The target is a DUF3152 domain-containing protein from Actinomycetota.

Target sequence: MKSSGKFDNTTLNLNAAGSSGTLRTYTVRTETSSGLDANKVAAQIAAVLNDPRSWTGKGSVRFALVAEPAKASFTITLASPVTAAKSCAITSGTCLVGTEVVLDALAWKNTAATYGSDAAGWQSYLVNHGVGTALGKKPANCAKAGKPAPVMMAQQATLGGCAANAWPYP

Starting nanobody, numbered sequentially along the chain: QVQLQESGGGLVQAGGSLRLSCAASGTLVSDSSMGWYRQAPGKEREFVATIDGSGRTVYADSVKGRFTISRDNAKNTVYLQMNSLKPEDTAVYYCAVRPPSDYRTVYWGQGTQVTVSS

In silico complex, binder last:
Amino acid sequence: MKSSGKFDNTTLNLNAAGSSGTLRTYTVRTETSSGLDANKVAAQIAAVLNDPRSWTGKGSVRFALVAEPAKASFTITLASPVTAAKSCAITSGTCLVGTEVVLDALAWKNTAATYGSDAAGWQSYLVNHGVGTALGKKPANCAKAGKPAPVMMAQQATLGGCAANAWPYP
Amino acid sequence: QVQLQESGGGLVQAGGSLRLSCAASGTLVSDSSMGWYRQAPGKEREFVATIDGSGRTVYADSVKGRFTISRDNAKNTVYLQMNSLKPEDTAVYYCAVRPPSDYRTVYWGQGTQVTVSS
């Protein structure tokens, strides 16, 4: 995947699920060289963040997708590996730079071996882990073999004996 | 503590080759995301190559096909094989790591000078 350094921003606006919690506005953009459709990706991300298993599940935070970057409190960017490596120094599929959550677009397209054939689960993990960094959540490790891995655990290479898990509140 | 030690830099003629080494301590290379970055005088540090814990590699367009990142898990060391060197490759080369237990932090080596003469 080549680096273009150019981005398509979503044109979608989608309300937050529910009425409880701090409203966090966000927008989504995809690097043009990634071949990802910004609106399709944004709709998928919104579905993950509005899921009751996501960060909104305890009623403390809600997520509204906005089309205007100036109205967003943070940005989710799907970037080519080269662009992600430039922005993040080194990444394990996600990083946070200021108010920008950078997701590696190649990682988005290629399910990690730890997730087997579960592409949707893997993509949900990338979203929830990346947004977790924007919420100030700290890294975690597998606490007990056979249990769901914490969503804030890096799950790309190993699960430390835990089961793959994409959700803060599974 | 995580520490990185680069070696293998030096002066080489254009078209030549060098192999940089980065010995790591305080983290396992096999579990970590690691990479090489370079900085020429008066320029910002730029991405060269990375390898993640799963062994996936990424290269900057300017070095693709000429440079190869690899690792030796037994020696806990990451390498950058640099072939077909150009004067534009002249820079201080830094090794970097993001260990899985502290992946929010990037640890940097002190750097090794590579100078490519025309």

Every structure and binding outcome here is computed, and nothing has been measured.

## Mutant 1: P100I

The binder's P100, in CDR3, has no consistent contact with the target. Relative to the starting design, P100I makes the predicted interaction neither stronger nor weaker. Isoleucine does reach target A154, but touching that small side chain apparently adds little, so proline stays.

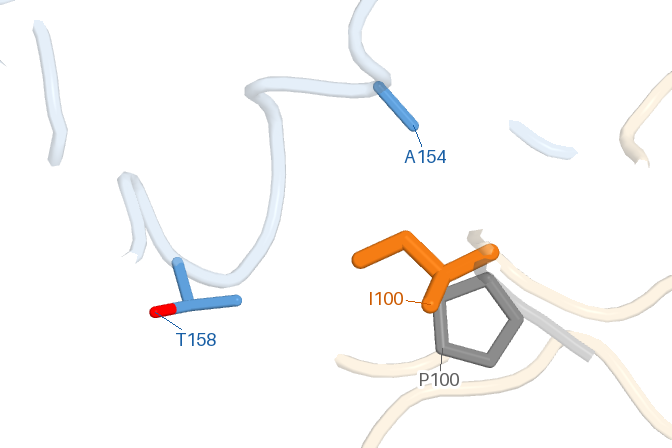
P100I near target A154 and T158, with the old side chain gray, the new one orange and target residues blue. The close-ups each come from a single predicted structure, whose polar contacts are dashed; some don't hold up in repeat predictions, and the text doesn't count them.

## Mutant 2: G53E+S54G

In CDR2, G53 and S54 both just graze target A157. The pair of replacements seems to help predicted binding, and this becomes the best design so far.

E53 rests against target T91, S92 and A154 and hydrogen-bonds to the S92 backbone, while G54 only brushes target Q156 and A157. Binder S33 gains contact with target A89 and a bond to the I90 backbone, as binder Y37 releases A89 and binder A96 releases I90. Glutamate's reach is a plausible explanation, though it cannot be separated from glycine's added flexibility.

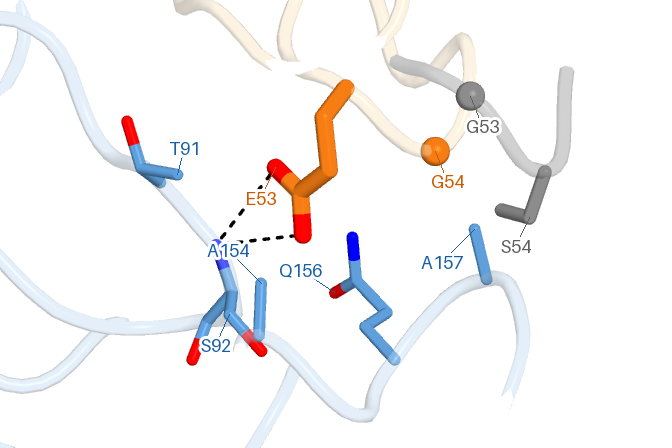
G53E+S54G with target T91, S92, A154, Q156 and A157.

## Mutant 3: Y103H+R104K

In CDR3, Y103 lies against target H129, T133, P139 and M152 and hydrogen-bonds to the M152 backbone. Its neighbor R104 touches target L96 and bonds to the G98 backbone. With Y103H+R104K, modelled association is disfavored relative to the best design so far.

Histidine keeps only T133 and P139, and lysine finds no lasting partner. The shorter side chains probably cannot span the same distances, but either could be responsible.

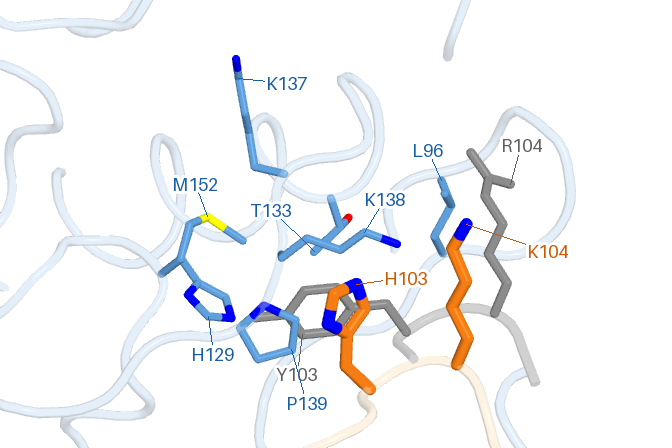
Y103H+R104K with target L96, H129, T133, P139 and M152.

## Mutant 4: R98S

R98, in CDR3, hydrogen-bonds to target T91 and the backbones of A89 and T94, and leans on C95. R98S makes the predicted interaction weaker than in the best design so far. Serine touches target I90 but makes none of those bonds, presumably because it is too short.

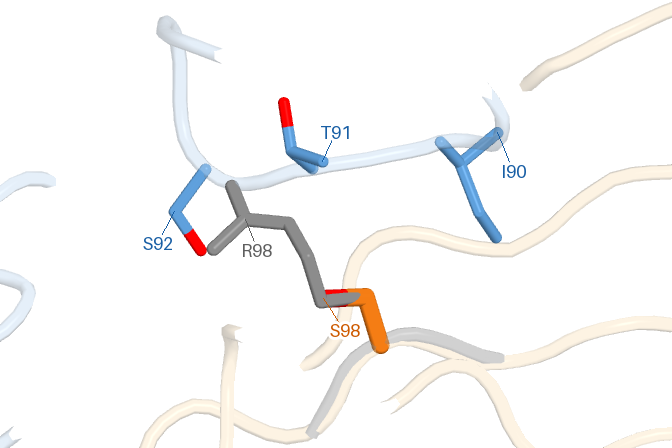
R98S with target I90, T91 and S92, the old binder overlaid on the new pose.

## Mutant 5: S101V

S101, in CDR3, only skims target P139. S101V seems to hurt predicted binding. Valine remains peripheral, brushing target P139 and N141, so its own contacts do not explain the result. Elsewhere, binder S33 loses its hold on target A89 and I90, binder Y37 takes them up, and binder E53 leaves target T91, which suggests an indirect effect.

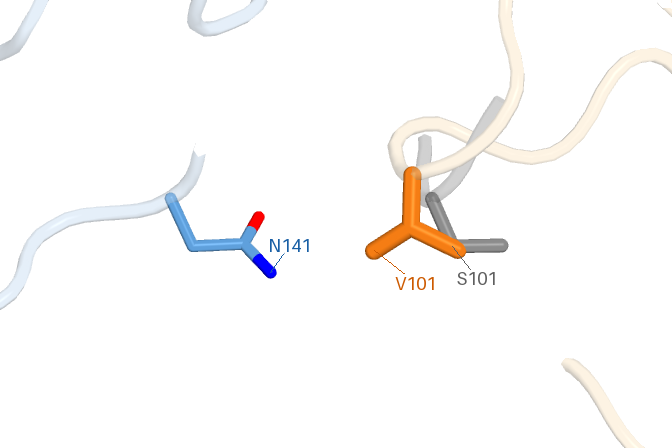
S101V with target N141, the old binder overlaid on the new pose.

## Mutant 6: Y103W

This replacement enlarges the CDR3 ring that sits among target H129, T133, P139 and M152. For the binder carrying Y103W, computed association is less favorable than for the best design so far. Tryptophan retains most of the packing but loses H129 and the bond to the M152 backbone. The site seems to want tyrosine's shape and hydroxyl as well as an aromatic ring.

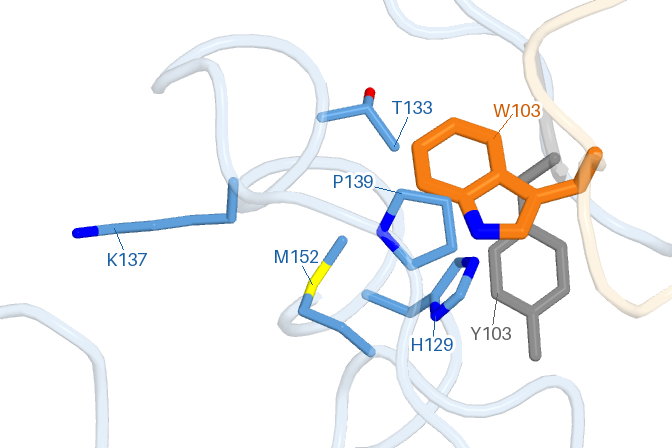
Y103W with target H129, T133, P139 and M152, the old binder overlaid on the new pose.

## Mutant 7: Y103S

Here the same tyrosine, bonded to the backbone of target M152, gives up its ring but keeps a hydroxyl. Against the best design so far, Y103S weakens the predicted interaction. Serine manages only a glancing contact with target P139. A hydroxyl is probably of little use without the ring that positions it and fills the site.

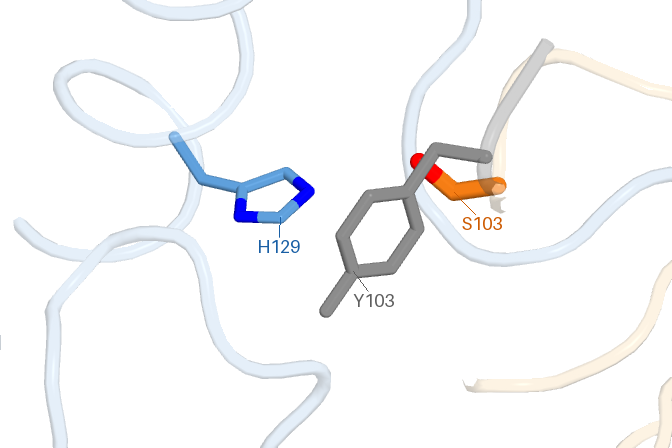
Y103S with target H129, the old binder overlaid on the new pose.

## Mutant 8: S101F

Binder S101, at the edge of target P139, now becomes aromatic. S101F appears to hurt modelled binding. Despite its size, phenylalanine still hardly meets P139, and binder S33 and E53 lose the same contacts as with valine. A hydrophobic group finds little to bury against here, and may disturb how CDR3 sits.

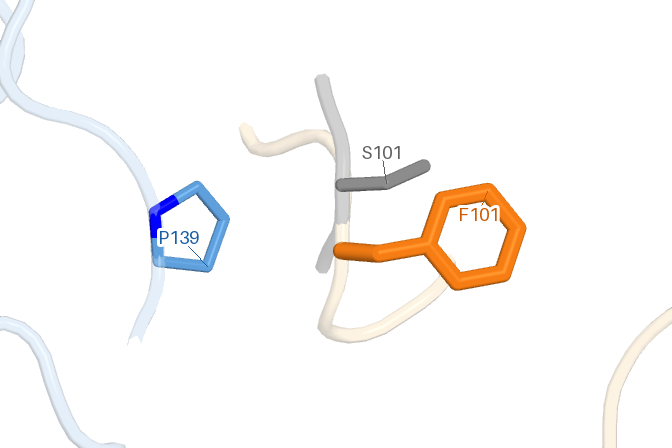
S101F with target P139.

## Mutant 9: E53Y+S101L

Binder E53 touches target T91, S92 and A154 and bonds to the S92 backbone, while binder S101 grazes target P139. With E53Y+S101L, predicted association is disfavored relative to the best design so far.

The binder shifts on the target. Tyrosine lies against target Q156 and A157 without the S92 bond, and leucine just reaches target N141. Losing that bond may matter, but the other hydrophobic replacements at 101 are unfavorable on their own, so the blame could be shared.

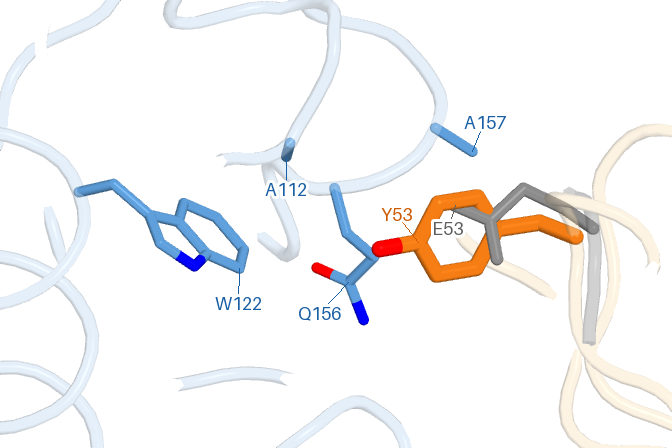
E53Y with target A112, W122, Q156 and A157, the old binder overlaid on the new pose.

## Mutant 10: D52F

D52, in CDR2, hydrogen-bonds to target Q156. Compared with the best design so far, D52F makes the predicted interaction much weaker. Phenylalanine cannot form that bond and only skims target T91 and D104. The neighboring binder E53 also loses target T91 and its S92 bond, so the bulky ring likely disrupts a small polar network.

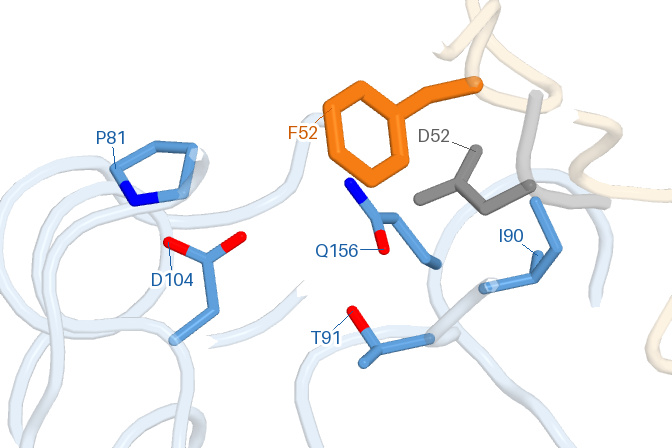
D52F with target P81, I90, T91, D104 and Q156.

## Mutant 11: A96M

A96, at the base of CDR3, has no stable target contact in the best design so far. A96M seems to help predicted binding greatly, and it is carried forward with G53E+S54G.

Methionine reaches target A89, and the binder's framework residue F47 gains contact with target V82. The longer, flexible nonpolar side chain probably fills space that alanine leaves empty.

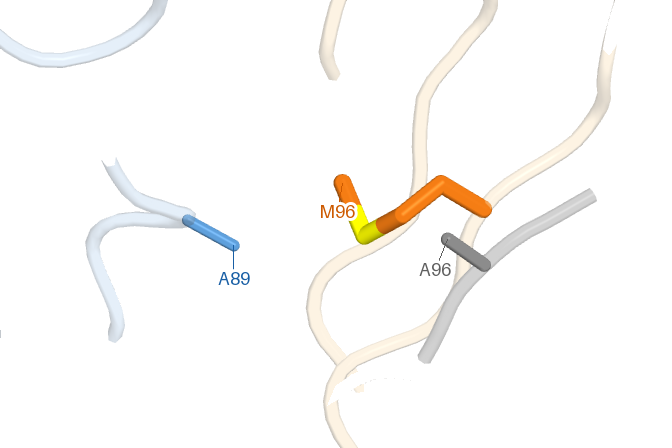
A96M with target A89.

## Mutant 12: S33F

S33, in CDR1, now touches target A89 and hydrogen-bonds to T91 and the I90 backbone. With S33F, modelled association is strongly disfavored relative to the best design so far. The binder cannot be placed reliably, so there are no new contacts to interpret. A large ring presumably fails to fit where serine bonds at close range.

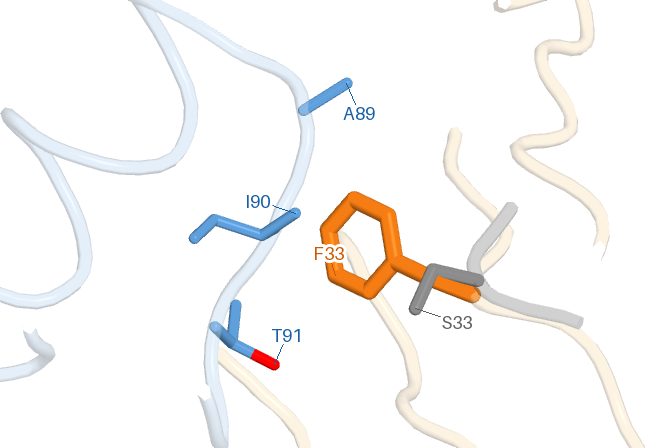
S33F with target A89, I90 and T91.

## Mutant 13: V58N

V58, in CDR2, sits against P81 and V82 on a target helix. V58N makes the predicted interaction far weaker than in the best design so far. Asparagine keeps P81 but loses V82, and binder R104 loses its bond to target G98. A polar amide is likely a poor match for this nonpolar patch.

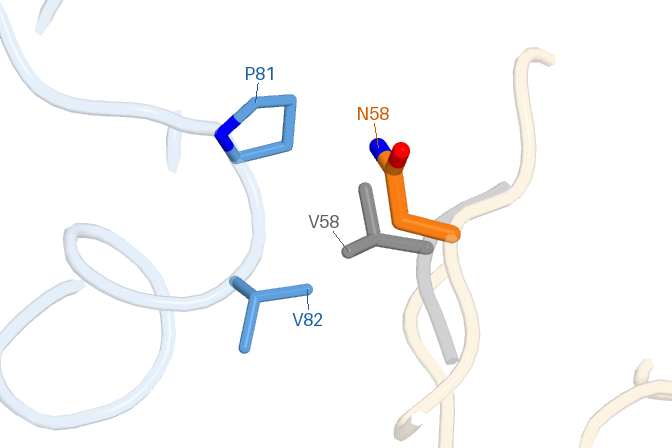
V58N with target P81 and V82.

## Mutant 14: E53R+Y103E

Binder E53 holds target T91 and S92, and binder Y103 occupies the site formed by target H129, T133, P139 and M152. E53R+Y103E seems to hurt computed binding badly.

Arginine only brushes target S92, A154 and Q156. E103 touches target T91 and hydrogen-bonds to S92 and H129, and binder R56 gains a salt bridge to target D104. These new polar contacts apparently cannot repay the lost packing and backbone bonds, though the cost cannot be assigned to either replacement alone.

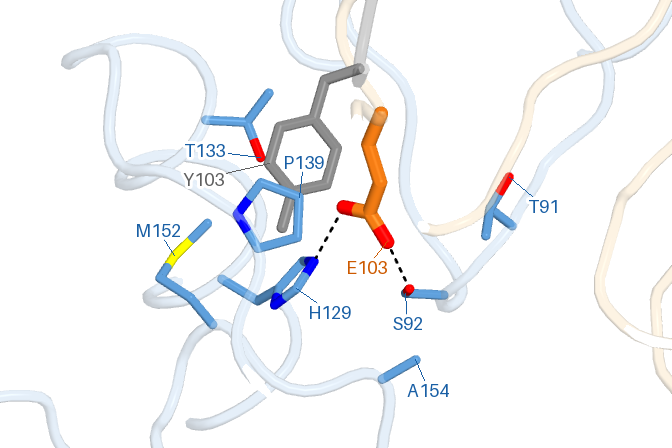
Y103E with target T91, S92, H129, T133, P139 and M152.

## Mutant 15: V58F

This replacement keeps binder position 58 nonpolar but adds bulk beside target P81 and V82. For V58F, predicted association is much less favorable than for the best design so far. The ring touches target P81 and L106 but gives up V82, and polar contacts gained elsewhere do not rescue it. Asparagine also loses V82, suggesting that valine's compact fit against the helix is what counts.

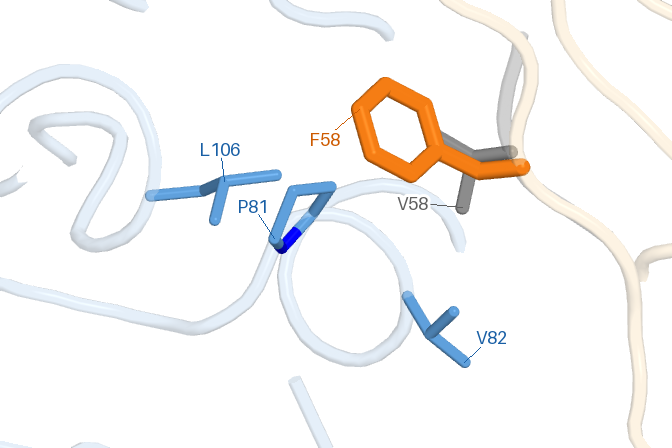
V58F with target P81, V82 and L106.

## Mutant 16: M34A+E53S

M34, in CDR1, makes no regular target contact, whereas binder E53 engages target T91 and S92. Relative to the best design so far, M34A+E53S greatly weakens the modelled interaction.

Neither new residue holds the target, and binder R98 loses its bond to the target A89 backbone. Serine is probably too short to stand in for glutamate. Position 34 usually points into a nanobody's core, so alanine may also undermine the loops' support.

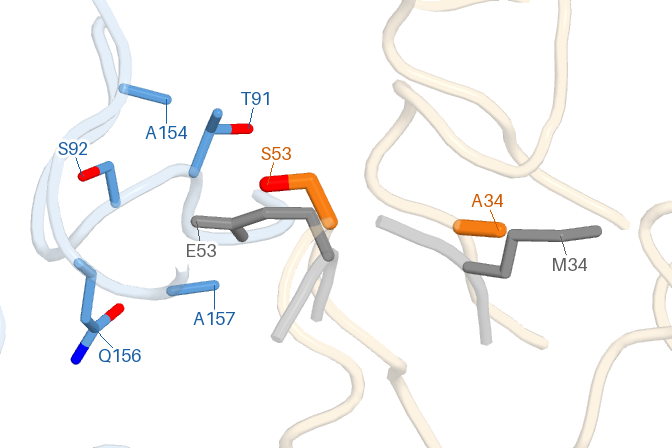
M34A+E53S with target T91, S92, A154, Q156 and A157.

## Mutant 17: R98K

In the best design so far, binder R98 touches target A89 and C95 and hydrogen-bonds to T91 and the A89 backbone. R98K seems to help predicted binding, and it is kept.

Lysine preserves both interactions with A89 but drops C95 and T91, so the contacts alone do not explain the gain. Unlike serine, it remains long and positively charged, and its slimmer tip may fit more easily than arginine's.

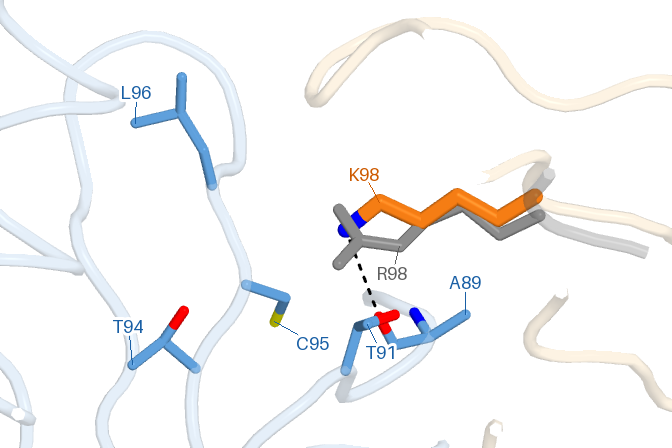
R98K with target A89, T91, T94, C95 and L96.

## Mutant 18: R56Q+D102F

R56, in CDR2, forms a salt bridge with target D104 and both touches and hydrogen-bonds to Q156. D102, in CDR3, only grazes target P139. With R56Q+D102F, predicted association is strongly disfavored relative to the best design so far.

No trustworthy binding arrangement emerges. Glutamine cannot keep the salt bridge, which is a plausible cause, but trading a charge for a large ring could also upset CDR3.

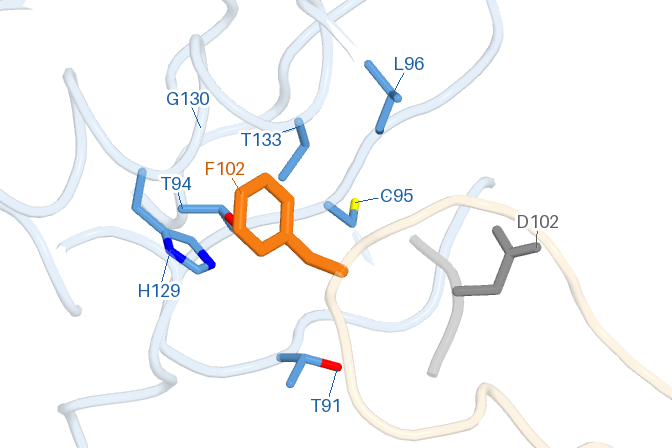
D102F with target T91, T94, C95, L96, H129 and T133, the mutant overlaid on the earlier design's pose.

## The resulting design

The best design overall carries G53E+S54G+A96M+R98K. It is predicted to bind far better than the starting nanobody, with a confidently modelled interface.

Final sequence: QVQLQESGGGLVQAGGSLRLSCAASGTLVSDSSMGWYRQAPGKEREFVATIDEGGRTVYADSVKGRFTISRDNAKNTVYLQMNSLKPEDTAVYYCMVKPPSDYRTVYWGQGTQVTVSS

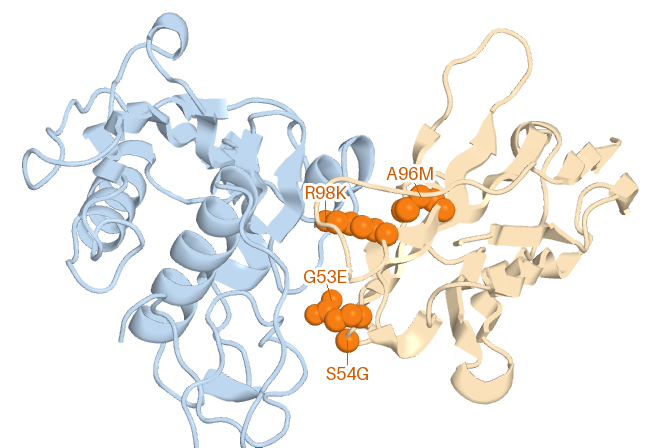
The final complex, with the target pale blue, the binder pale orange and side chains that differ from the start as orange spheres.

The predictions favor a binder that grips the target's A89 to S92 loop, largely through its backbone. That means a small hydrogen-bonding serine at 33, glutamate at 53 (introduced together with glycine at 54), nonpolar methionine at 96 and a long cationic residue at 98, preferably lysine.

Around that loop, they favor compact binder V58 against target P81 and V82, with framework Y37 and F47 further along the same helix. Binder D52 and R56 supply polar partners for target Q156, and R56 also pairs with target D104. In CDR3, tyrosine at 103 outperforms every alternative tried in the site around target H129, P139 and M152, while binder R104 reaches target L96 and G98.

They disfavor bulky rings at binder positions 33, 52 and 58, a polar amide at 58, serine at 98 or 103, and hydrophobic residues at 101. Removing the charges at 53 and 56 also looks risky, although that evidence comes only from paired replacements.